Edits to a nanobody at the C-terminal face of nucleoside 2-deoxyribosyltransferase

The most distinctive feature of this site is a single lysine, set in a loop near the C-terminal end of the target, nucleoside 2-deoxyribosyltransferase. The binder is a nanobody, numbered sequentially along the chain shown rather than by an antibody scheme.

Target sequence: MSGFNFNDGSKKMIMVCGATTYDDPFGWQEDVSDEYPDYDFINPYQIGDDVDDPYDNPDEIMEPVVDKMKDVDGLLVSWQDDAFLVGAVVYMYEAFKRDIPIVIWYQGKRDKMQIPLSWMMHSYHSDRDTAIRVLLARLGDKSVLVDEI
Starting nanobody sequence: QVQLVESGGGLVQAGGSLRLSCAASGNIYDLRLMGWYRQTPGSQRELVATIVSGRRFYAGNTNYVDSVKGRFTISGDNAKNTVYLQMSSLKPEDTAVYYCNLANINIGKLTRYDYWGQGTQVTVSS

In silico complex, binder last:
Amino acid sequence: MSGFNFNDGSKKMIMVCGATTYDDPFGWQEDVSDEYPDYDFINPYQIGDDVDDPYDNPDEIMEPVVDKMKDVDGLLVSWQDDAFLVGAVVYMYEAFKRDIPIVIWYQGKRDKMQIPLSWMMHSYHSDRDTAIRVLLARLGDKSVLVDEI
Amino acid sequence: QVQLVESGGGLVQAGGSLRLSCAASGNIYDLRLMGWYRQTPGSQRELVATIVSGRRFYAGNTNYVDSVKGRFTISGDNAKNTVYLQMSSLKPEDTAVYYCNLANINIGKLTRYDYWGQGTQVTVSS
Repeated sequence: MSGFNFNDGSKKMIMVCGATTYDDPFGWQEDVSDEYPDYDFINPYQIGDDVDDPYDNPDEIMEPVVDKMKDVDGLLVSWQDDAFLVGAVVYMYEAFKRDIPIVIWYQGKRDKMQIPLSWMMHSYHSDRDTAIRVLLARLGDKSVLVDEI
Repeated sequence: QVQLVESGGGLVQAGGSLRLSCAASGNIYDLRLMGWYRQTPGSQRELVATIVSGRRFYAGNTNYVDSVKGRFTISGDNAKNTVYLQMSSLKPEDTAVYYCNLANINIGKLTRYDYWGQGTQVTVSS
């Protein structure tokens, strides 16, 4: 177990949420986890038990994720133009209330950024690696930045 | 371009408490990391605690080295560009020169620029 860990024996936890692709709906999130092994990355669909009828059981879907936010150290959100990601907005607001850093990997046009997102986020970036490294820097990790003399 | 002024060190008996302060002035970025490192003769500086500049509502994310968790608390006052290290339950092994650090973070370049204080001696006697 390597790595940069200022707290006890546990890693900082990053929730990733937002847009996915049809071909590999969680693939970008797994790639991020592989690139940054000193952090635990989770997404909302990994939280809670499988639910046989989610239409009839929305509490069993949403409440475990909302409750998990108390253990999350940072939130990384993938957002595209024309996205309608109501779940991600709920998670952003929970993070916002808790002063958890929120960084958006934004794949849209700047003049389309919606006011609630701008209100809740710390920053947004078009490049995924930049968004992640800024988020990790906001968690106190200097190693993700280039040292300038 | 950035100056750091440390205070609060001194001599204290084991089990006692001290509060270190570090006031920053100059060209301080909105996103910055401040913290404390310590060093004994013949060793490299060891990270003790850090705090990230926060948004309007919080003191920022904090991190501690394992040996001080539960005994030391870092906090900040963003309006004064000042960070504090409350040191409690001090042990002789905490004896060191404590250095304040500030890292200005340039989000656009993904770079940081570090500044250091002159250090303040903390001595914990048995």

The lysine is Lys142 of the target. In the starting model, the binder's Tyr37 and Asn101 hydrogen-bond to it, Asp114 forms a salt bridge with it, and Leu33 and Arg112 pack against it. Around it lie a greasy patch (Leu145, Val146, Val134), two acidic residues (Asp147, Glu148) and, further off, the aromatic Phe96 and the basic Arg138. CDR3 of the binder runs along the 145–148 stretch, while CDR2 reaches towards Phe96 and the 119–122 loop. Structures and outcomes alike are computed, not measured: each change in binding is read from how a structure prediction model scores the interface of that mutant. Each mutant below is built on the best design so far and compared with it.

1. The first mutant is Y58E/N101L/Y113H. In the starting design, Tyr58 in CDR2 packs on the target's Asp99, Asn101 in CDR3 hydrogen-bonds to Lys142, and Tyr113 in CDR3 packs on Glu148 and Ile149. If these three edits are applied to the binder, binding is predicted to go down sharply, and the starting design stays the best. The model settles on no reliable placement, so the new contacts cannot be read. One likely contributor is charge, since Glu58 would bring a negative group towards Asp99, but the three edits are not separated.

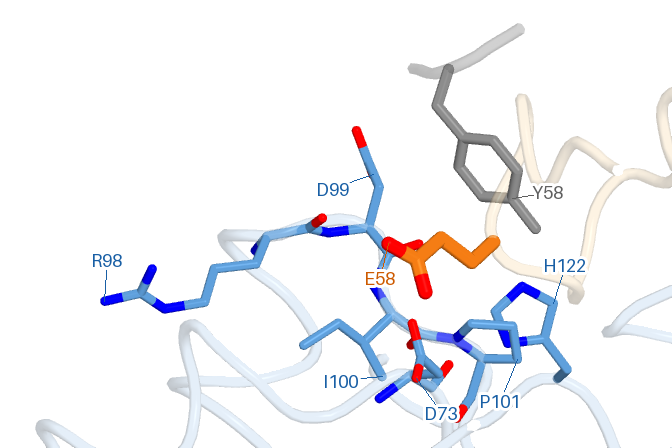
Close-up of Y58E laid onto the earlier design's pose, with the old side chain gray, the new one orange and target residues including Asp99, Pro101 and His122 blue. Here and below, any dashes link polar atoms that lie close in one sampled model; the description keeps to bonds found in a majority of the models.

2. The next mutant carries one edit, L33I, in CDR1. Leu33 packs on Gly140 and Lys142 of the target. It is the L33I mutant whose binding is assessed here, and that binding is predicted to be stronger than that of the starting design, so Ile33 is carried forward. Ile33 keeps both contacts, Ala103 of the binder now packs on Lys142 as well, and Tyr113 loses Ile149. Leucine and isoleucine match in size and greasiness, so the gain probably reflects a subtle difference in fit that the contacts do not spell out.

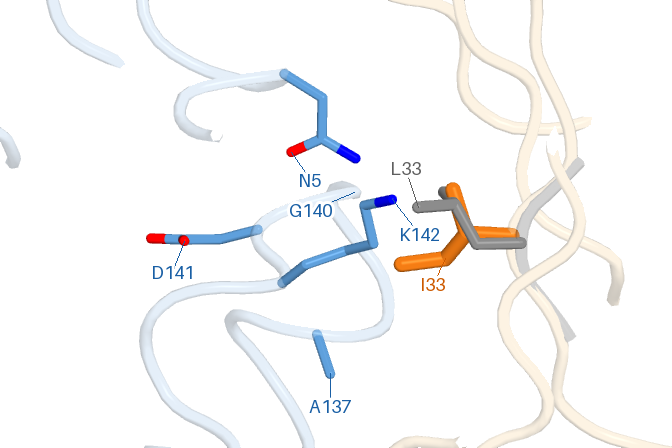
Close-up of L33I, with target residues including Ala137, Gly140 and Lys142.

3. T111N changes a CDR3 residue that packs on Val146 and Glu148 of the target. Here T111N is predicted to keep binding steady, and the edit is not kept. Asn111 gains a hydrogen bond to Glu148 and still packs on it, but it gives up Val146, and Arg55 elsewhere loses a hydrogen bond to the backbone of Trp119. A plausible reading is that the new polar contact is offset by these losses.

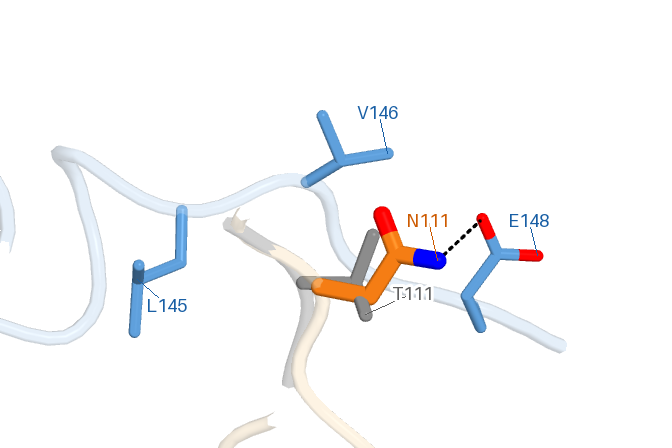
Close-up of T111N, with target residues Leu145, Val146 and Glu148.

4. R55K/L110V pairs an edit in CDR2 with one in CDR3. Arg55 packs on Phe96 and Met120 and hydrogen-bonds to the backbone of Trp119, Met120 and Met121. Leu110 packs on Thr130, Arg133 and Leu145, and its backbone pairs with that of Val146. In the R55K/L110V mutant, the binder's predicted hold on the target is stronger, and both edits are carried forward. Val110 keeps every contact of the leucine. Lys55 keeps only the bond to the backbone of Met121 and now packs on His122, while the binder's Phe57 reaches Phe96, Tyr58 regains Asp99 and Asn63 touches Phe4. Perhaps the smaller reach of lysine leaves Phe96 open to Phe57, though the two edits are not tested apart.

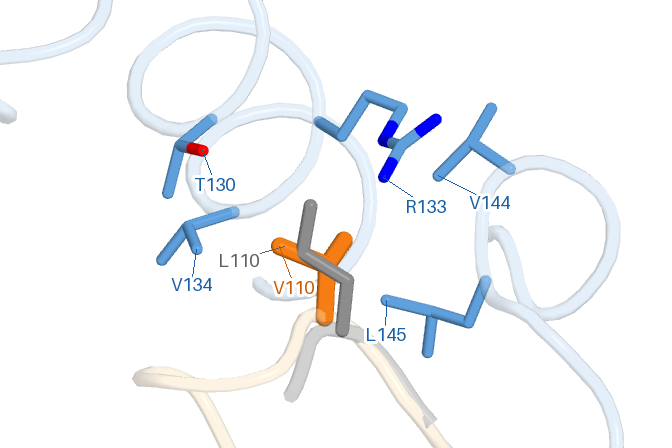
Close-up of L110V, with target residues including Thr130, Arg133 and Leu145.

5. R112L removes a charged CDR3 side chain. Arg112 forms a salt bridge with Asp147, hydrogen-bonds to the backbone of Lys142, and packs on Lys142, Leu145 and Asp147; its own backbone pairs with Val146 and Glu148. R112L is expected to leave binding as it is, and the arginine stays for now. Leu112 keeps the backbone pairing and the packing on Lys142 and Leu145. The salt bridge is lost, but so is a positive charge close to Lys142, and the two effects may roughly cancel.

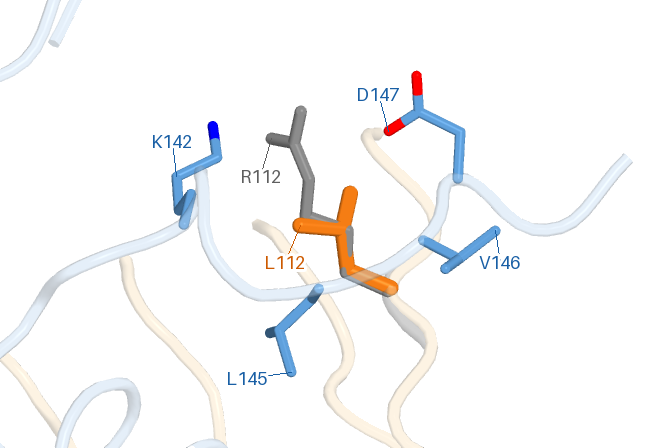
Close-up of R112L, with target residues Lys142, Leu145, Val146 and Asp147.

6. R56I lies in CDR2, where Arg56 only grazes Phe96 and Trp119. If R56I is applied to the binder, binding is predicted to go down sharply, and the best design so far is unchanged. Ile56 makes no lasting contact with the target. Phe57 loses Phe96 and Tyr58 loses Asp99, while Ala59 gains Asp99 and Lys69 gains Asn7. These modest shifts do not fully explain so large a drop.

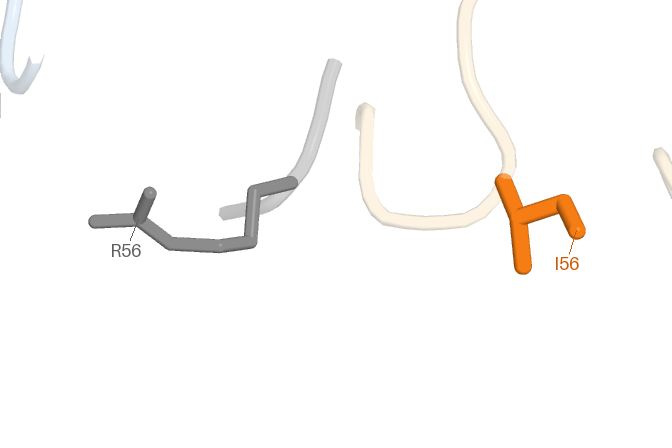
Close-up of R56I with the old binder laid onto the new pose, where no target residue is close enough to be drawn.

7. The F57L/Y58M/I105K mutant alters two CDR2 residues and one in CDR3. Phe57 packs on Phe96; Tyr58 packs on Asp99, Pro101 and His122 and hydrogen-bonds to the backbone of Arg138; Ile105 packs on Leu145. It is the binding of this triple mutant that is assessed here, and it is predicted to be far weaker than that of the best design so far, which therefore stands. No dependable pose emerges. Lysine at 105 would set a charge against greasy Leu145, a likely but unisolated cause.

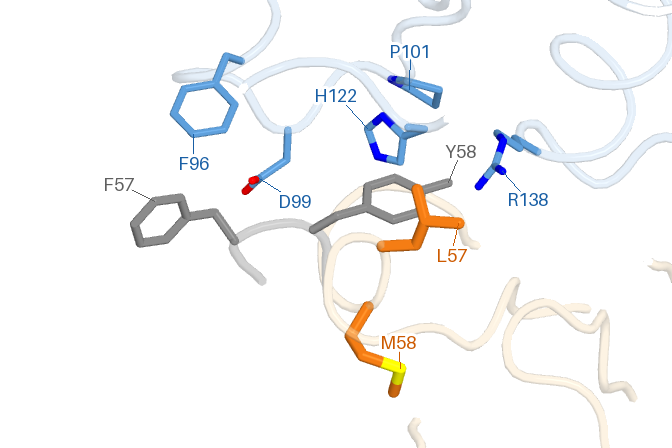
Close-up of F57L and Y58M laid onto the earlier design's pose, with target residues Phe96, Asp99, Pro101, His122 and Arg138.

8. R56Y/F57Y returns to CDR2, where Arg56 brushes Phe96 and Trp119 and Phe57 packs on Phe96. Here the pair of edits is predicted to lower binding sharply, and neither is kept. The whole pose shifts: Tyr56 finds no lasting contact, Tyr57 merely grazes His122 and Arg138, and Asn63 loses Phe4. The lost packing on Phe96 fits the drop, but the share of each edit is unknown.

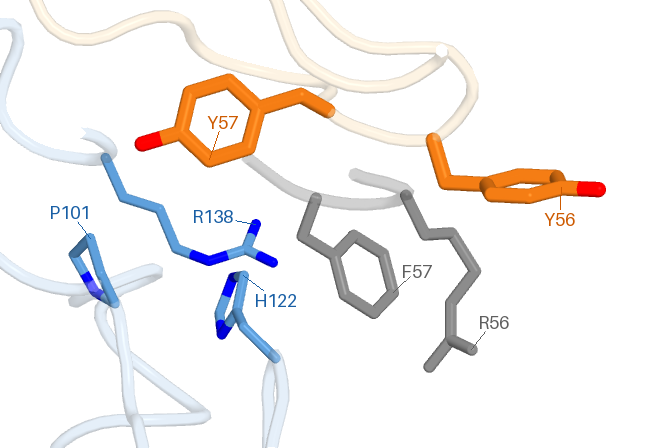
Close-up of R56Y and F57Y with the old binder laid onto the new pose, with target residues Pro101, His122 and Arg138.

9. L31I/I33L/I107R touches CDR1 twice and CDR3 once. Leu31 packs on Arg138, Ile33 on Gly140 and Lys142, and Ile107 on His125 and Val134. In this mutant, the binder's predicted hold on the target is much weaker, and the best design so far remains. The model offers no trustworthy placement. Arginine at 107 would put a charge where the isoleucine meets greasy Val134, which may weigh heavily, although I33L also undoes an earlier favorable edit.

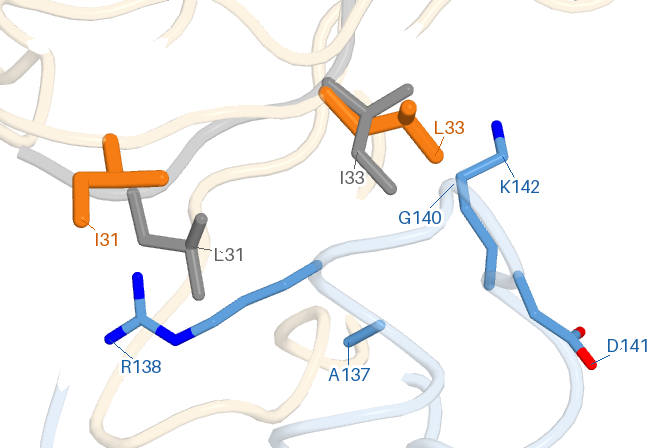
Close-up of L31I and I33L laid onto the earlier design's pose, with target residues including Arg138, Gly140 and Lys142.

10. L31R/F57E/Y113R introduces three charges. Leu31 packs on Arg138, Phe57 on Phe96, and Tyr113 on Glu148 and Ile149. The triple edit is expected to weaken binding greatly, and it is set aside. Again no pose can be relied on. Arg31 would face the target's Arg138, like charge against like, which is one probable source of the loss among three.

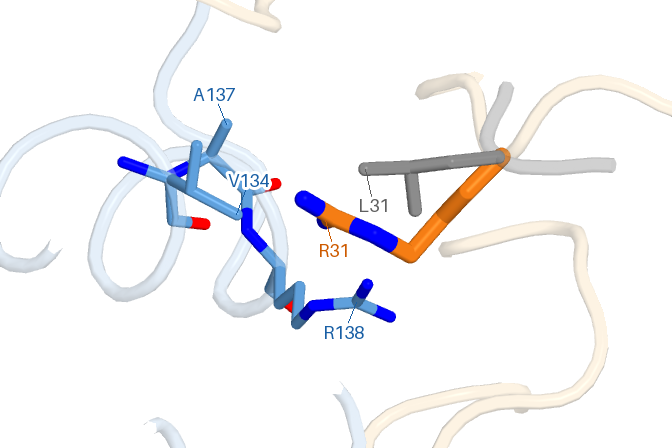
Close-up of L31R laid onto the earlier design's pose, with target residues Val134, Ala137 and Arg138.

11. I105W/R112V changes two CDR3 positions. Ile105 packs on Leu145, and Arg112 makes the salt bridge, packing and backbone pairing described for the fifth mutant. If I105W/R112V is applied to the binder, binding is predicted to go down sharply, and the best design so far holds its place. The contacts are lost to an unreliable pose. Because leucine at 112 costs nothing measurable in the model, the much bulkier tryptophan at 105 is the likelier suspect, though this remains unproven.

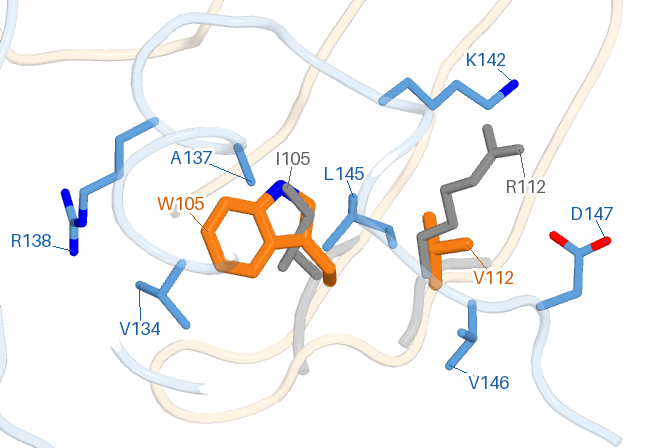
Close-up of I105W and R112V, with target residues including Val134, Lys142, Leu145 and Asp147.

12. F57G/R112L/Y113K combines a CDR2 edit with two in CDR3. Phe57 packs on Phe96, Arg112 bridges to Asp147 and packs beside Lys142, and Tyr113 packs on Glu148 and Ile149. It is this triple mutant whose binding is assessed here, and that binding is predicted to be stronger than that of the best design so far; all three edits are carried forward. Gly57 touches nothing, Leu112 keeps Lys142, Leu145 and the backbone pairing, and Lys113 keeps Glu148 alone. Tyr58 loses Asp99 and Asn63 loses Phe4. Since R112L alone leaves binding level, the gain probably needs at least one of the other edits, but the thinner contacts do not show which.

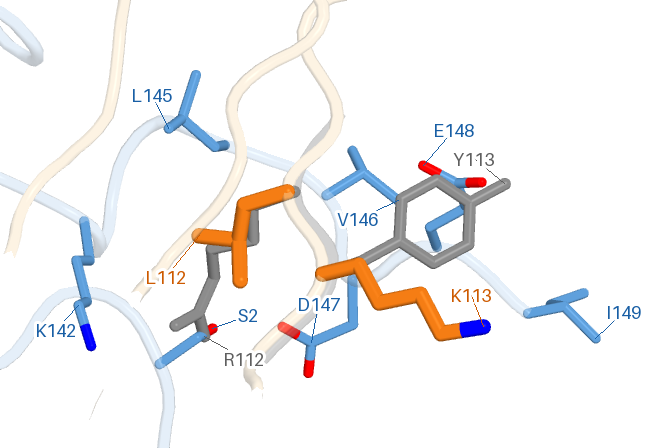
Close-up of R112L and Y113K, with target residues including Lys142, Leu145, Asp147 and Glu148.

13. I28L sits in CDR1, where Ile28 has no lasting contact with the target. Here I28L is predicted to keep binding steady, and isoleucine is retained. Leu28 makes no contact either, so swapping one greasy side chain for another of equal size plausibly goes unnoticed.

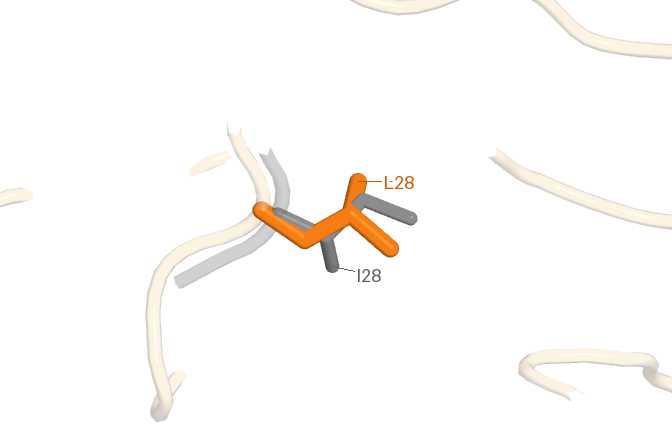
Close-up of I28L, where no target residue is close enough to be drawn.

14. I33L/K55R/L112E spans all three loops. Ile33 packs on Gly140 and Lys142; Lys55 hydrogen-bonds to the backbone of Trp119 and Met121 and packs on His122; Leu112 packs on Lys142 and Leu145 and pairs through its backbone with Val146 and Glu148. In this mutant, the binder's predicted hold on the target is much weaker, and nothing is carried forward. The pose is not dependable. Glu112 would bring a negative charge near Asp147, a likely penalty, while the other two edits reverse changes kept earlier.

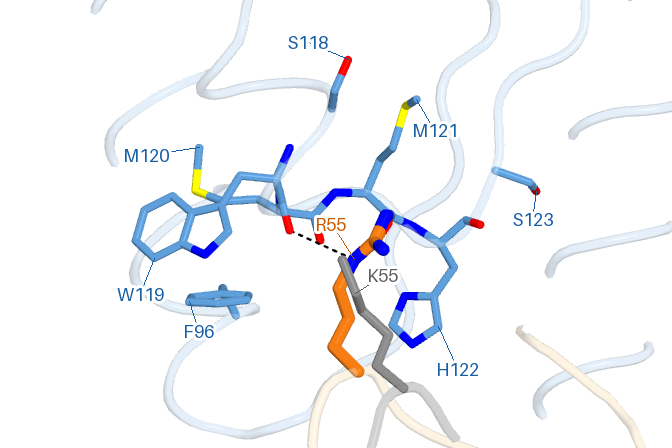
Close-up of K55R, with target residues including Phe96, Trp119, Met121 and His122.

15. G54R replaces a CDR2 glycine that only skims Arg138. G54R is expected to weaken binding plainly, and the glycine stays. Arg54 finds no lasting contact. Lys55 gains a hydrogen bond to the backbone of His122 and Tyr58 regains Asp99, but Asn61 loses its bond to the backbone of Arg138. A bulky positive side chain near Arg138 is probably unwelcome.

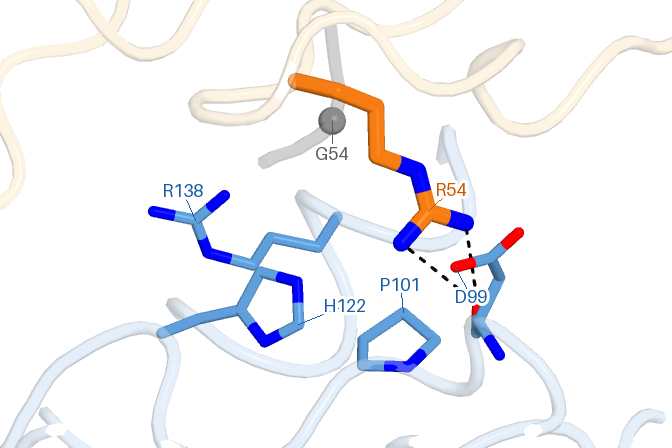
Close-up of G54R, with target residues Asp99, Pro101, His122 and Arg138.

16. K113L tests the CDR3 lysine that packs on Glu148. If K113L is applied to the binder, binding is predicted to stay flat, and the lysine is kept. Leu113 packs on Glu148 just as Lys113 does, which suggests that a positive charge is not essential here.

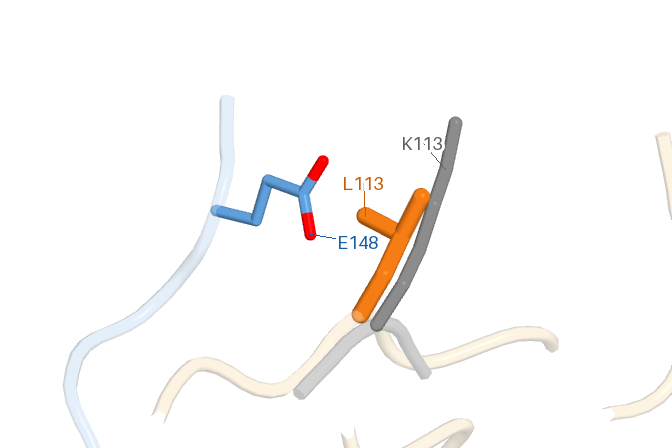
Close-up of K113L, with target residue Glu148.

17. L31Y/I107F/L112I alters one CDR1 and two CDR3 residues. Leu31 packs on Arg138, Ile107 on His125 and Val134, and Leu112 on Lys142 and Leu145, with its backbone pairing. It is the binding of this mutant that is assessed last, and it is predicted to be far weaker than that of the best design so far. Ile112 keeps all its contacts, but Tyr31 only skims Arg138 and Phe107 trades His125 for Arg138. Lys55 loses Met121 and His122, and Asn61 loses the backbone of Arg138. The larger rings at 31 and 107 may disturb the fit, though their effects are not separated.

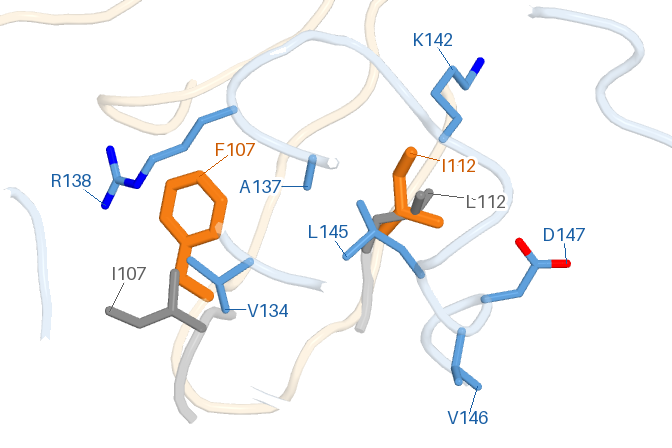
Close-up of I107F and L112I, with target residues including Val134, Arg138, Lys142 and Leu145.

The best design overall is therefore the twelfth mutant, which carries L33I/R55K/F57G/L110V/R112L/Y113K relative to the start. Its predicted binding is far stronger than the starting design's, and the model is moderately confident of its interface.

Final nanobody sequence: QVQLVESGGGLVQAGGSLRLSCAASGNIYDLRIMGWYRQTPGSQRELVATIVSGKRGYAGNTNYVDSVKGRFTISGDNAKNTVYLQMSSLKPEDTAVYYCNLANINIGKVTLKDYWGQGTQVTVSS

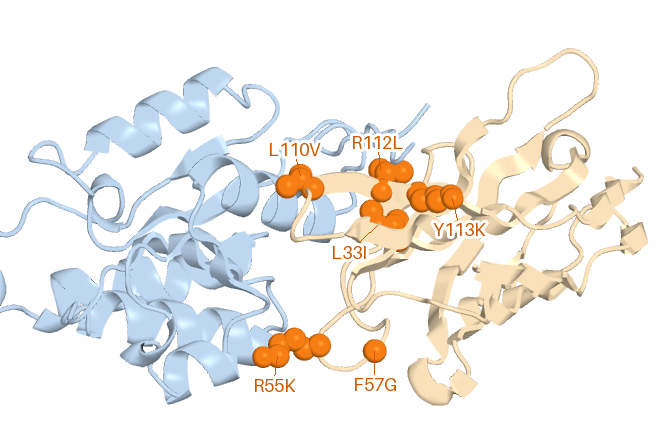
The whole final complex, with the target pale blue, the binder pale orange and the side chains that differ from the start shown as orange spheres.

What this target wants from a binder, as far as the predictions favor anything, is a polar grip on Lys142 surrounded by compact greasy side chains. Tyr37, Asn101 and Asp114 supply the grip in the final model; only Asn101 is ever edited, and only within a failing triple. Isoleucine at 33 is the clearest single gain, beside Gly140 and Lys142. Along Leu145 and Val134, the predictions favor keeping isoleucine at 105 and 107 and valine at 110: lysine or tryptophan at 105, and arginine or phenylalanine at 107, appear only in mutants that fare far worse, always with other edits. Position 112 accepts leucine in place of arginine, while glutamate, close to Asp147, is best avoided. Position 113 needs only something that packs on Glu148, and lysine and leucine serve equally.

In CDR2, lysine at 55 suits the 119–122 loop, and glycine is favored at 54, near Arg138. Arg56 seems worth keeping despite its faint contacts, for reasons the model does not reveal. Phe57 is dispensable in the one combination that removes its side chain altogether, yet leucine, tyrosine and glutamate there all occur in failing mutants. Leucine at 31 is the safe choice against Arg138, where a second arginine invites repulsion. The broad lesson is to match charge to the nearest target residue, keep greasy contacts compact, and test joint edits singly before crediting any one of them.